Designing a minibinder against HcpC

The target is the putative beta-lactamase HcpC from Neisseriaceae.

Target sequence: MTTETQETGLAAYLNGDFATALAEWTKLAEEGNAQAFHNLAILYQNGEGVEQSDEKAIEWCEKAAEAGVIKAQTHLGFLLLQDGQPEKAATWFTQSAEEGDVDAQFQLGMMYHMGEGVAQDNEEAADWFEAAALQNHSDAQFNLGVLYAQGQRFHHARHWWQKAAELSNESAQDALAQLDEAGV

Starting minibinder: MLKDMTPKEQFEYAKEQFEKLGYKGFMENIMGSSDVDNLSDEEYEKAVKLQEIVFKIVEKNFYRR

Backbone model:
Amino acid sequence: MTTETQETGLAAYLNGDFATALAEWTKLAEEGNAQAFHNLAILYQNGEGVEQSDEKAIEWCEKAAEAGVIKAQTHLGFLLLQDGQPEKAATWFTQSAEEGDVDAQFQLGMMYHMGEGVAQDNEEAADWFEAAALQNHSDAQFNLGVLYAQGQRFHHARHWWQKAAELSNESAQDALAQLDEAGV
Amino acid sequence: MLKDMTPKEQFEYAKEQFEKLGYKGFMENIMGSSDVDNLSDEEYEKAVKLQEIVFKIVEKNFYRR
């Protein structure tokens, strides 16, 4: 029953029948379905079948995140950043990043690099970029290379830029081209 | 002092130290290293080129407009 109702809500949503999606997912949410919490958050974030509300999107996304929905933890992190709560966002990104969510790992690396929501720390940033880089996230590979280059570890920087360039990362291709033109 | 700066401010300060004091001064004052004293002239010239490229890469990808 729960799986059937969840699929019915998704089918309605994909057809643009947001009123039906709202009704089905509200029923599932009343039954404690964590994916329905996240789906409701999406409806409120986009104003689909309901009046758009960032506050309600965050509330429903937090319920899903607390229930352990990893994609909701990452999604909540982004919502909290947009709402000006970077410290709380970093906490949720950390939880999903520890579970292997590559987008959260990359975003957390960026937050440590810039000191957003956390004290600035390039060693922590490098650790999170490396986790994402090992999952072939090419922007993380590029940024890890940049951190190595800033630390005078140019052989490590070139290694990671080469991997990112092999995945068609344009910034890494440009970095390698600049090194080649300078004869270094 | 660097602790009180944003990452962008730290980057600009590092560039200023490189411009004012050269690569050796940058390494001593920003990187906390005197290893530059052990470089041959050729190694030193390559290190200068590398550091200049690193400044361009960082500015383009993190601080460009």

All structures and binding effects described here are predicted by computer, and none has been measured in the laboratory.

1. We begin with the starting design as our incumbent, the best binder so far, and mutate Met27→Asn in its second helix. This is predicted to be severely damaging. Met27 lies against the target's Gln152, and with asparagine no reliable complex emerges. A short polar side chain probably cannot replace methionine's long, flexible nonpolar surface.

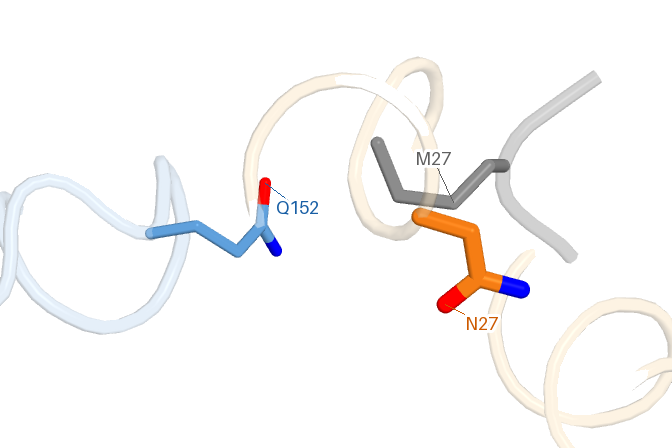
Met27→Asn beside the target's Gln152, with the old side chain gray, the new one orange and target residues blue. In every panel, a dashed line is a polar contact in that particular model; some don't hold up in repeat predictions, and the text doesn't count them.

2. With Ile57→Lys, in the binder's third helix, computed binding goes down sharply. Isoleucine nestles among the target's Phe142, Trp161 and Ala175, whereas the mutant cannot be placed with confidence. Burying a charge in such nonpolar surroundings is likely costly.

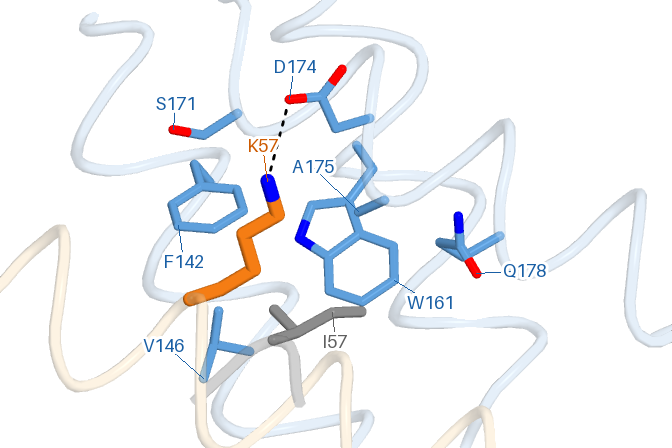
Ile57→Lys among the target's Phe142, Trp161 and Ala175.

3. Next come Leu50→Phe and Phe62→Leu, both in the third helix, and the mutant is predicted to bind better. Phe50 keeps leucine's contacts with the target's Phe154 and Val184 and reaches Trp161 and Leu179 as well. Leu62 holds on to the target's Val146 but gives up Asn143. Fuller coverage by the new ring is a plausible explanation, though the mutations are not tested separately. This mutant becomes the incumbent.

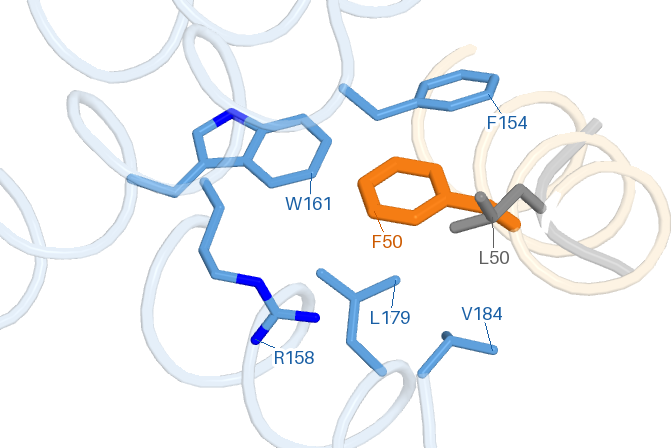
Leu50→Phe with the target's Phe154, Trp161, Leu179 and Val184.

4. Phe50→Thr with Val54→Asp is predicted to destabilize the complex greatly, and no dependable binding mode is found. Threonine is probably too small to cover the hydrophobic patch under the Phe50 ring. One helical turn along, aspartate brings a charge to where valine meets the target's Ala149. Either could be responsible.

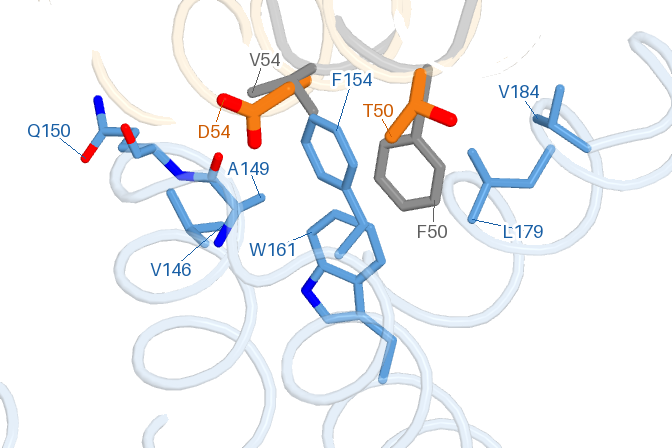
Phe50→Thr and Val54→Asp overlaid on the incumbent's pose, near the target's Ala149, Phe154 and Trp161.

5. For Lys46→Ala with Phe50→Leu, computed binding falls steeply, leaving the binder's placement uncertain. In the incumbent, both third-helix residues touch the target's Val184. The starting design docks with Leu50, so leucine alone seems an incomplete explanation. Losing lysine's long hydrocarbon stem at the same time may leave too little against Val184.

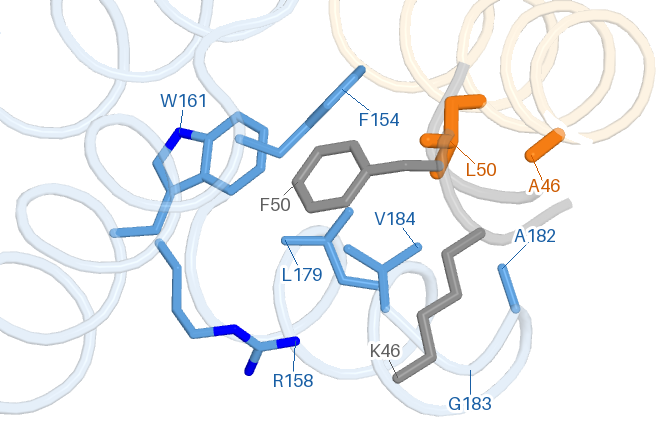
Lys46→Ala and Phe50→Leu near the target's Phe154, Leu179 and Val184.

6. Pro7→Ser with Asn61→Pro is predicted to be highly damaging, and yields no trustworthy complex. Pro7, in the binder's first helix, rests on the target's Met114. Asn61, in the third, touches the target's Phe142 and hydrogen-bonds to Ser171. Proline cannot make that side-chain bond and tends to distort helices, but serine's weaker nonpolar character may matter too.

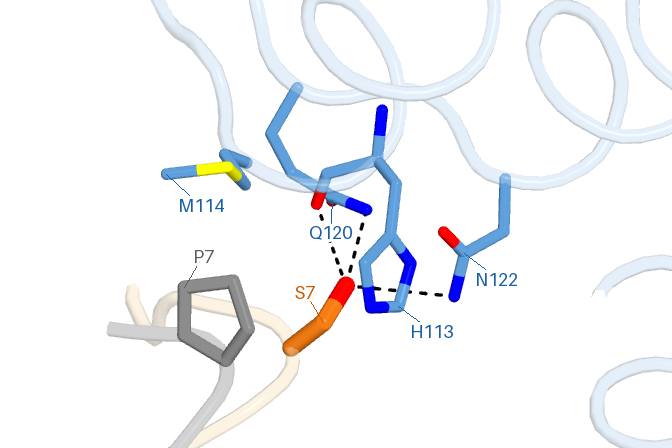
Pro7→Ser near the target's Met114 and Gln120.

7. Leu62→Trp, near the end of the third helix, is predicted to be advantageous. Leucine reaches only the target's Val146, while tryptophan spreads across His113, Asn143, Val146 and Leu147 and hydrogen-bonds to Asn143. Its broad ring and NH donor appear well suited to this partly polar surface. We carry Trp62 forward with Phe50 in the new incumbent.

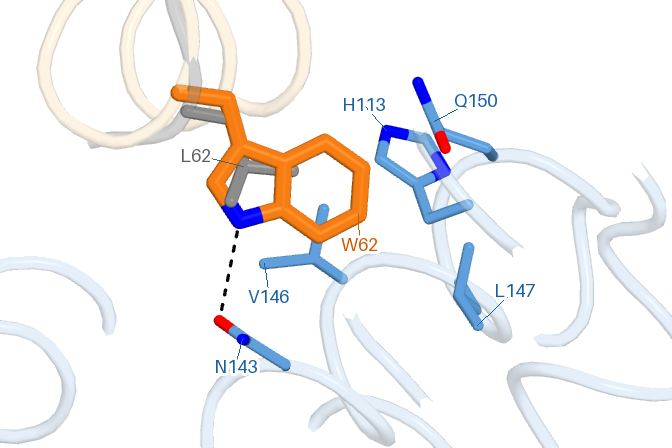
Leu62→Trp with the target's His113, Asn143, Val146 and Leu147.

8. The mutant carrying Lys46→Arg and Ala47→Lys is predicted to bind worse. Arg46 trades lysine's packing against the target's Val184 for hydrogen bonds to the backbone of Gly183 and Val184. Lys47 leans on the target's Phe154, which alanine only grazes. These additions do not explain the decline, although shedding water from charged groups may cost more than they return.

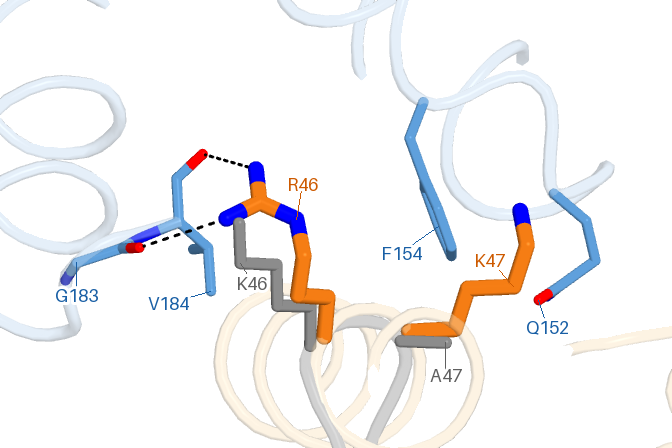
Lys46→Arg and Ala47→Lys near the target's Phe154, Gly183 and Val184.

9. Phe50→Tyr with Gln51→Leu sends computed binding far down, with no convincing arrangement of the chains. Tyrosine adds a hydroxyl at the hydrophobic patch around the target's Trp161, and leucine cannot form Gln51's hydrogen bond to the target's Gln152. This pair alone cannot tell us which matters.

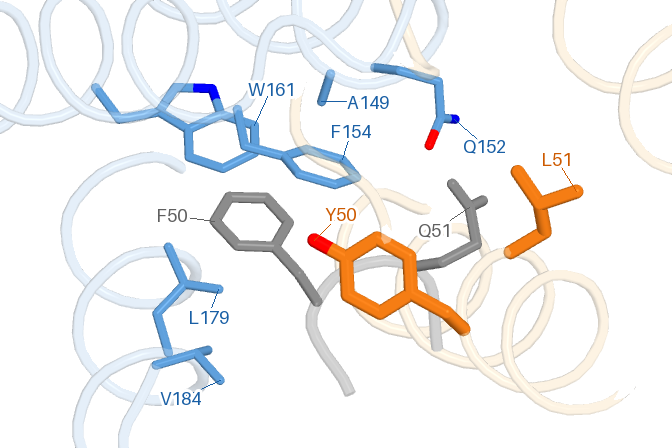
Phe50→Tyr and Gln51→Leu overlaid on the incumbent's pose, near the target's Gln152, Phe154 and Trp161.

10. Together, Ala47→Ile and Trp62→Leu are predicted to destabilize the complex. Ile47 gains contact with the target's Phe154. Leu62 retains the target's His113 and Val146 but loses Leu147 and Asn143, hydrogen bond included. That fits the preference for tryptophan in mutant 7, though isoleucine's own effect is unknown.

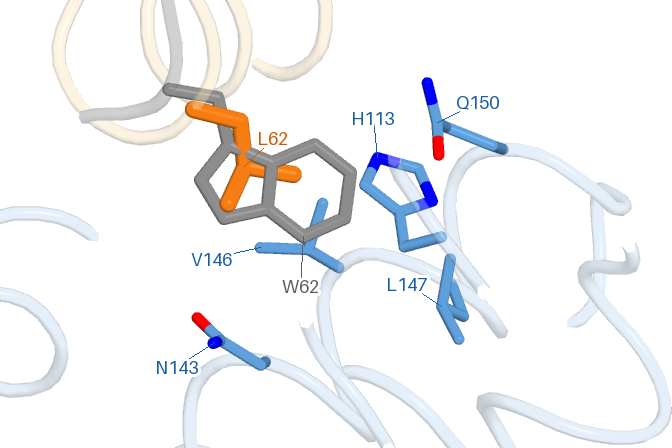
Trp62→Leu with the target's His113, Asn143, Val146 and Leu147.

11. Ala47→Met with Ile57→Thr is predicted to bind much worse, and its docking is unresolved. Methionine adds bulk beside the target's Phe154, while threonine offers a smaller, more polar side chain to Phe142, Trp161 and Ala175. As with Lys57, polarity may be the trouble, but we cannot exclude a contribution from Met47.

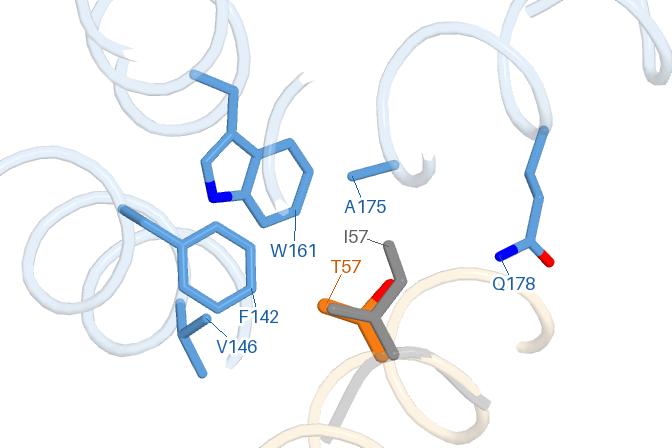
Ile57→Thr overlaid on the incumbent's pose, near the target's Phe142, Trp161 and Ala175.

12. Now we take Gln51→Leu alone, and it is predicted to be severely damaging. No reliable complex forms once the amide that hydrogen-bonds to the target's Gln152 is gone, suggesting that this spot needs a polar partner. This mutation could account for mutant 9 by itself, so Tyr50 remains unjudged.

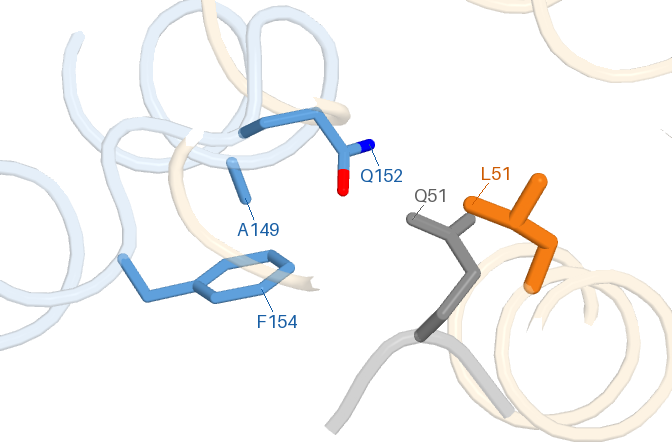
Gln51→Leu overlaid on the incumbent's pose, near the target's Ala149, Gln152 and Phe154.

13. Computed binding drops heavily with Ala47→Ser and Ile53→Asn, and the binder finds no well-defined position. Ala47 only brushes the target's Phe154, but Ile53, midway along the third helix, lies against Gln178 and Leu179. Losing that nonpolar contact is a likely cause, though both mutations may also weaken the helix.

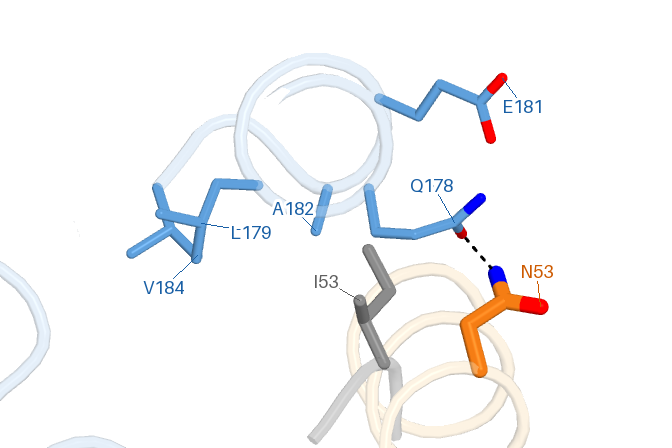
Ile53→Asn near the target's Gln178 and Leu179.

14. Ile53→Arg by itself is predicted to destabilize the complex strongly, again without a credible docking. Arginine is long and charged, where isoleucine presents a compact hydrocarbon surface to the target's Gln178 and Leu179. A need for nonpolar packing here would fit both this result and the asparagine mutant.

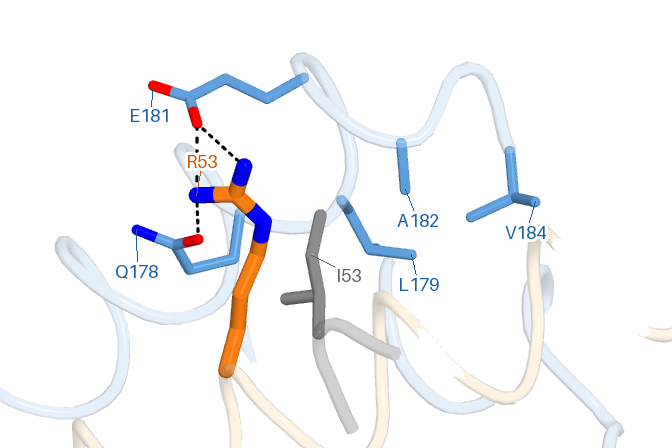
Ile53→Arg near the target's Gln178, Leu179 and Glu181.

15. Back in the second helix, Phe26→Trp is predicted to bind worse. Tryptophan makes fuller contact with the target's Gln152, which phenylalanine hardly reaches, but the binder's Met31 loses both Gly151 and Gln152 on the target. The larger ring seems to win its place at a neighbor's expense.

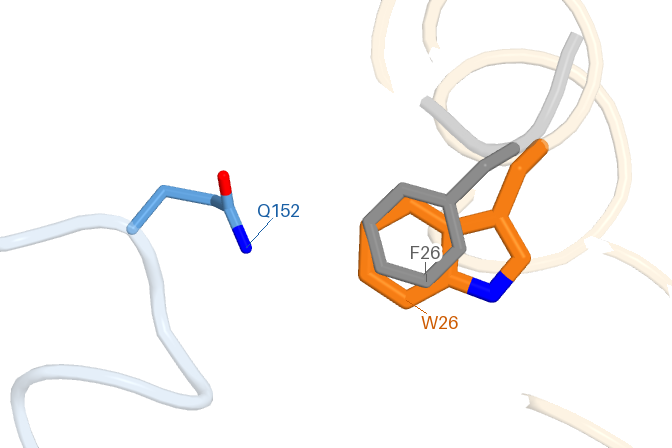
Phe26→Trp beside the target's Gln152.

16. The combination of Phe50→His and Asn61→Ile is predicted to be very damaging, and the modelled complex is unreliable. Histidine keeps a ring at the target's hydrophobic patch, but a smaller, more polar one. Isoleucine cannot reproduce asparagine's hydrogen bond to the target's Ser171. Either or both may contribute.

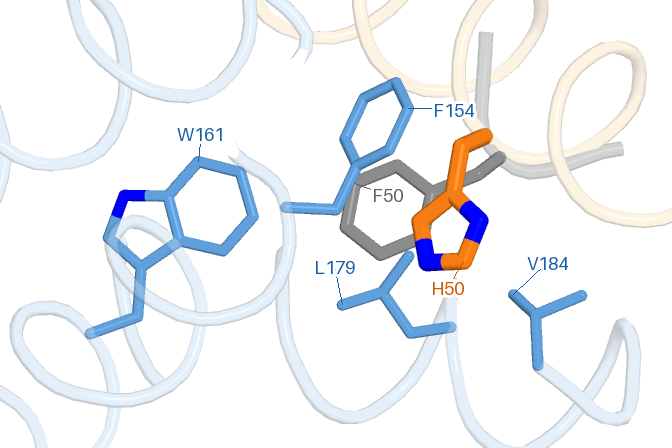
Phe50→His with the target's Phe154, Trp161, Leu179 and Val184.

17. With Lys49→Leu and Phe50→Met, computed binding goes down a long way. Leu49 touches the target's Ala182 instead of Val184, and Met50 keeps Phe154, Leu179 and Val184 but misses Trp161. Farther off, the binder's Met31 loses the target's Gly151 and Gln152, and Trp62 loses its hydrogen bond to Asn143. These distant losses suggest that the whole binder shifts, though we cannot assign that to one mutation.

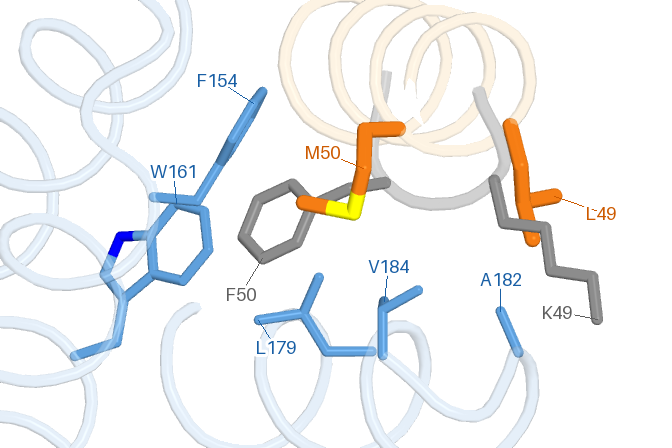
Lys49→Leu and Phe50→Met near the target's Trp161, Ala182 and Val184.

The best design overall is mutant 7. It differs from the start by Leu50→Phe and Phe62→Trp, has a confidently modelled interface, and is predicted to bind far better.

Final minibinder: MLKDMTPKEQFEYAKEQFEKLGYKGFMENIMGSSDVDNLSDEEYEKAVKFQEIVFKIVEKNWYRR

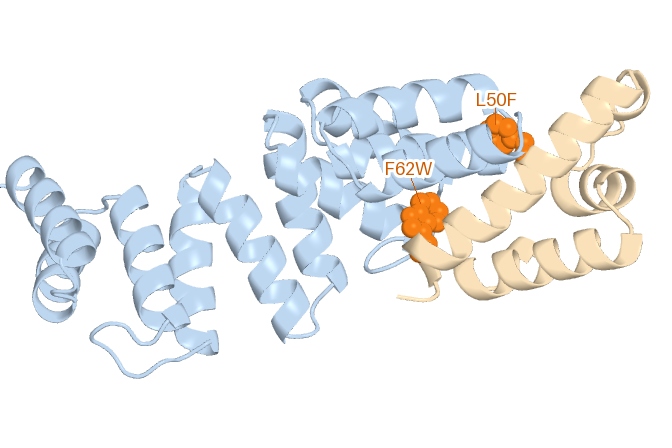
The final complex, with the target pale blue, the binder pale orange and the side chains that differ from the start as orange spheres.

So what does HcpC want from a binder? The predictions favor an interface carried mainly by the third helix, with a nonpolar core. That means phenylalanine at 50 for the target's Phe154, Trp161, Leu179 and Val184, isoleucine at 53 for Gln178 and Leu179, and isoleucine at 57 for Phe142, Trp161 and Ala175. At 62 they favor tryptophan, which covers the surface around the target's Val146 and hydrogen-bonds to Asn143.

The target's Gln152 appears to need both a hydrogen bond from the binder's Gln51 and nonpolar cover from Met27, with Tyr23 and Met31 also meeting it. The binder's Pro7, Lys46, Lys49, Val54 and Asn61 look worth keeping, though they are only mutated in pairs. The modelled salt bridge from the binder's Lys60 to the target's Asp174 and hydrogen bond from Tyr63 to His113 go untested.

The predictions argue against charged or polar side chains in the core, against replacing the amide at 51 with a hydrocarbon, and against extra bulk at 26. An added contact is not enough on its own, and the favored designs extend their reach while keeping the rest of the interface largely in place.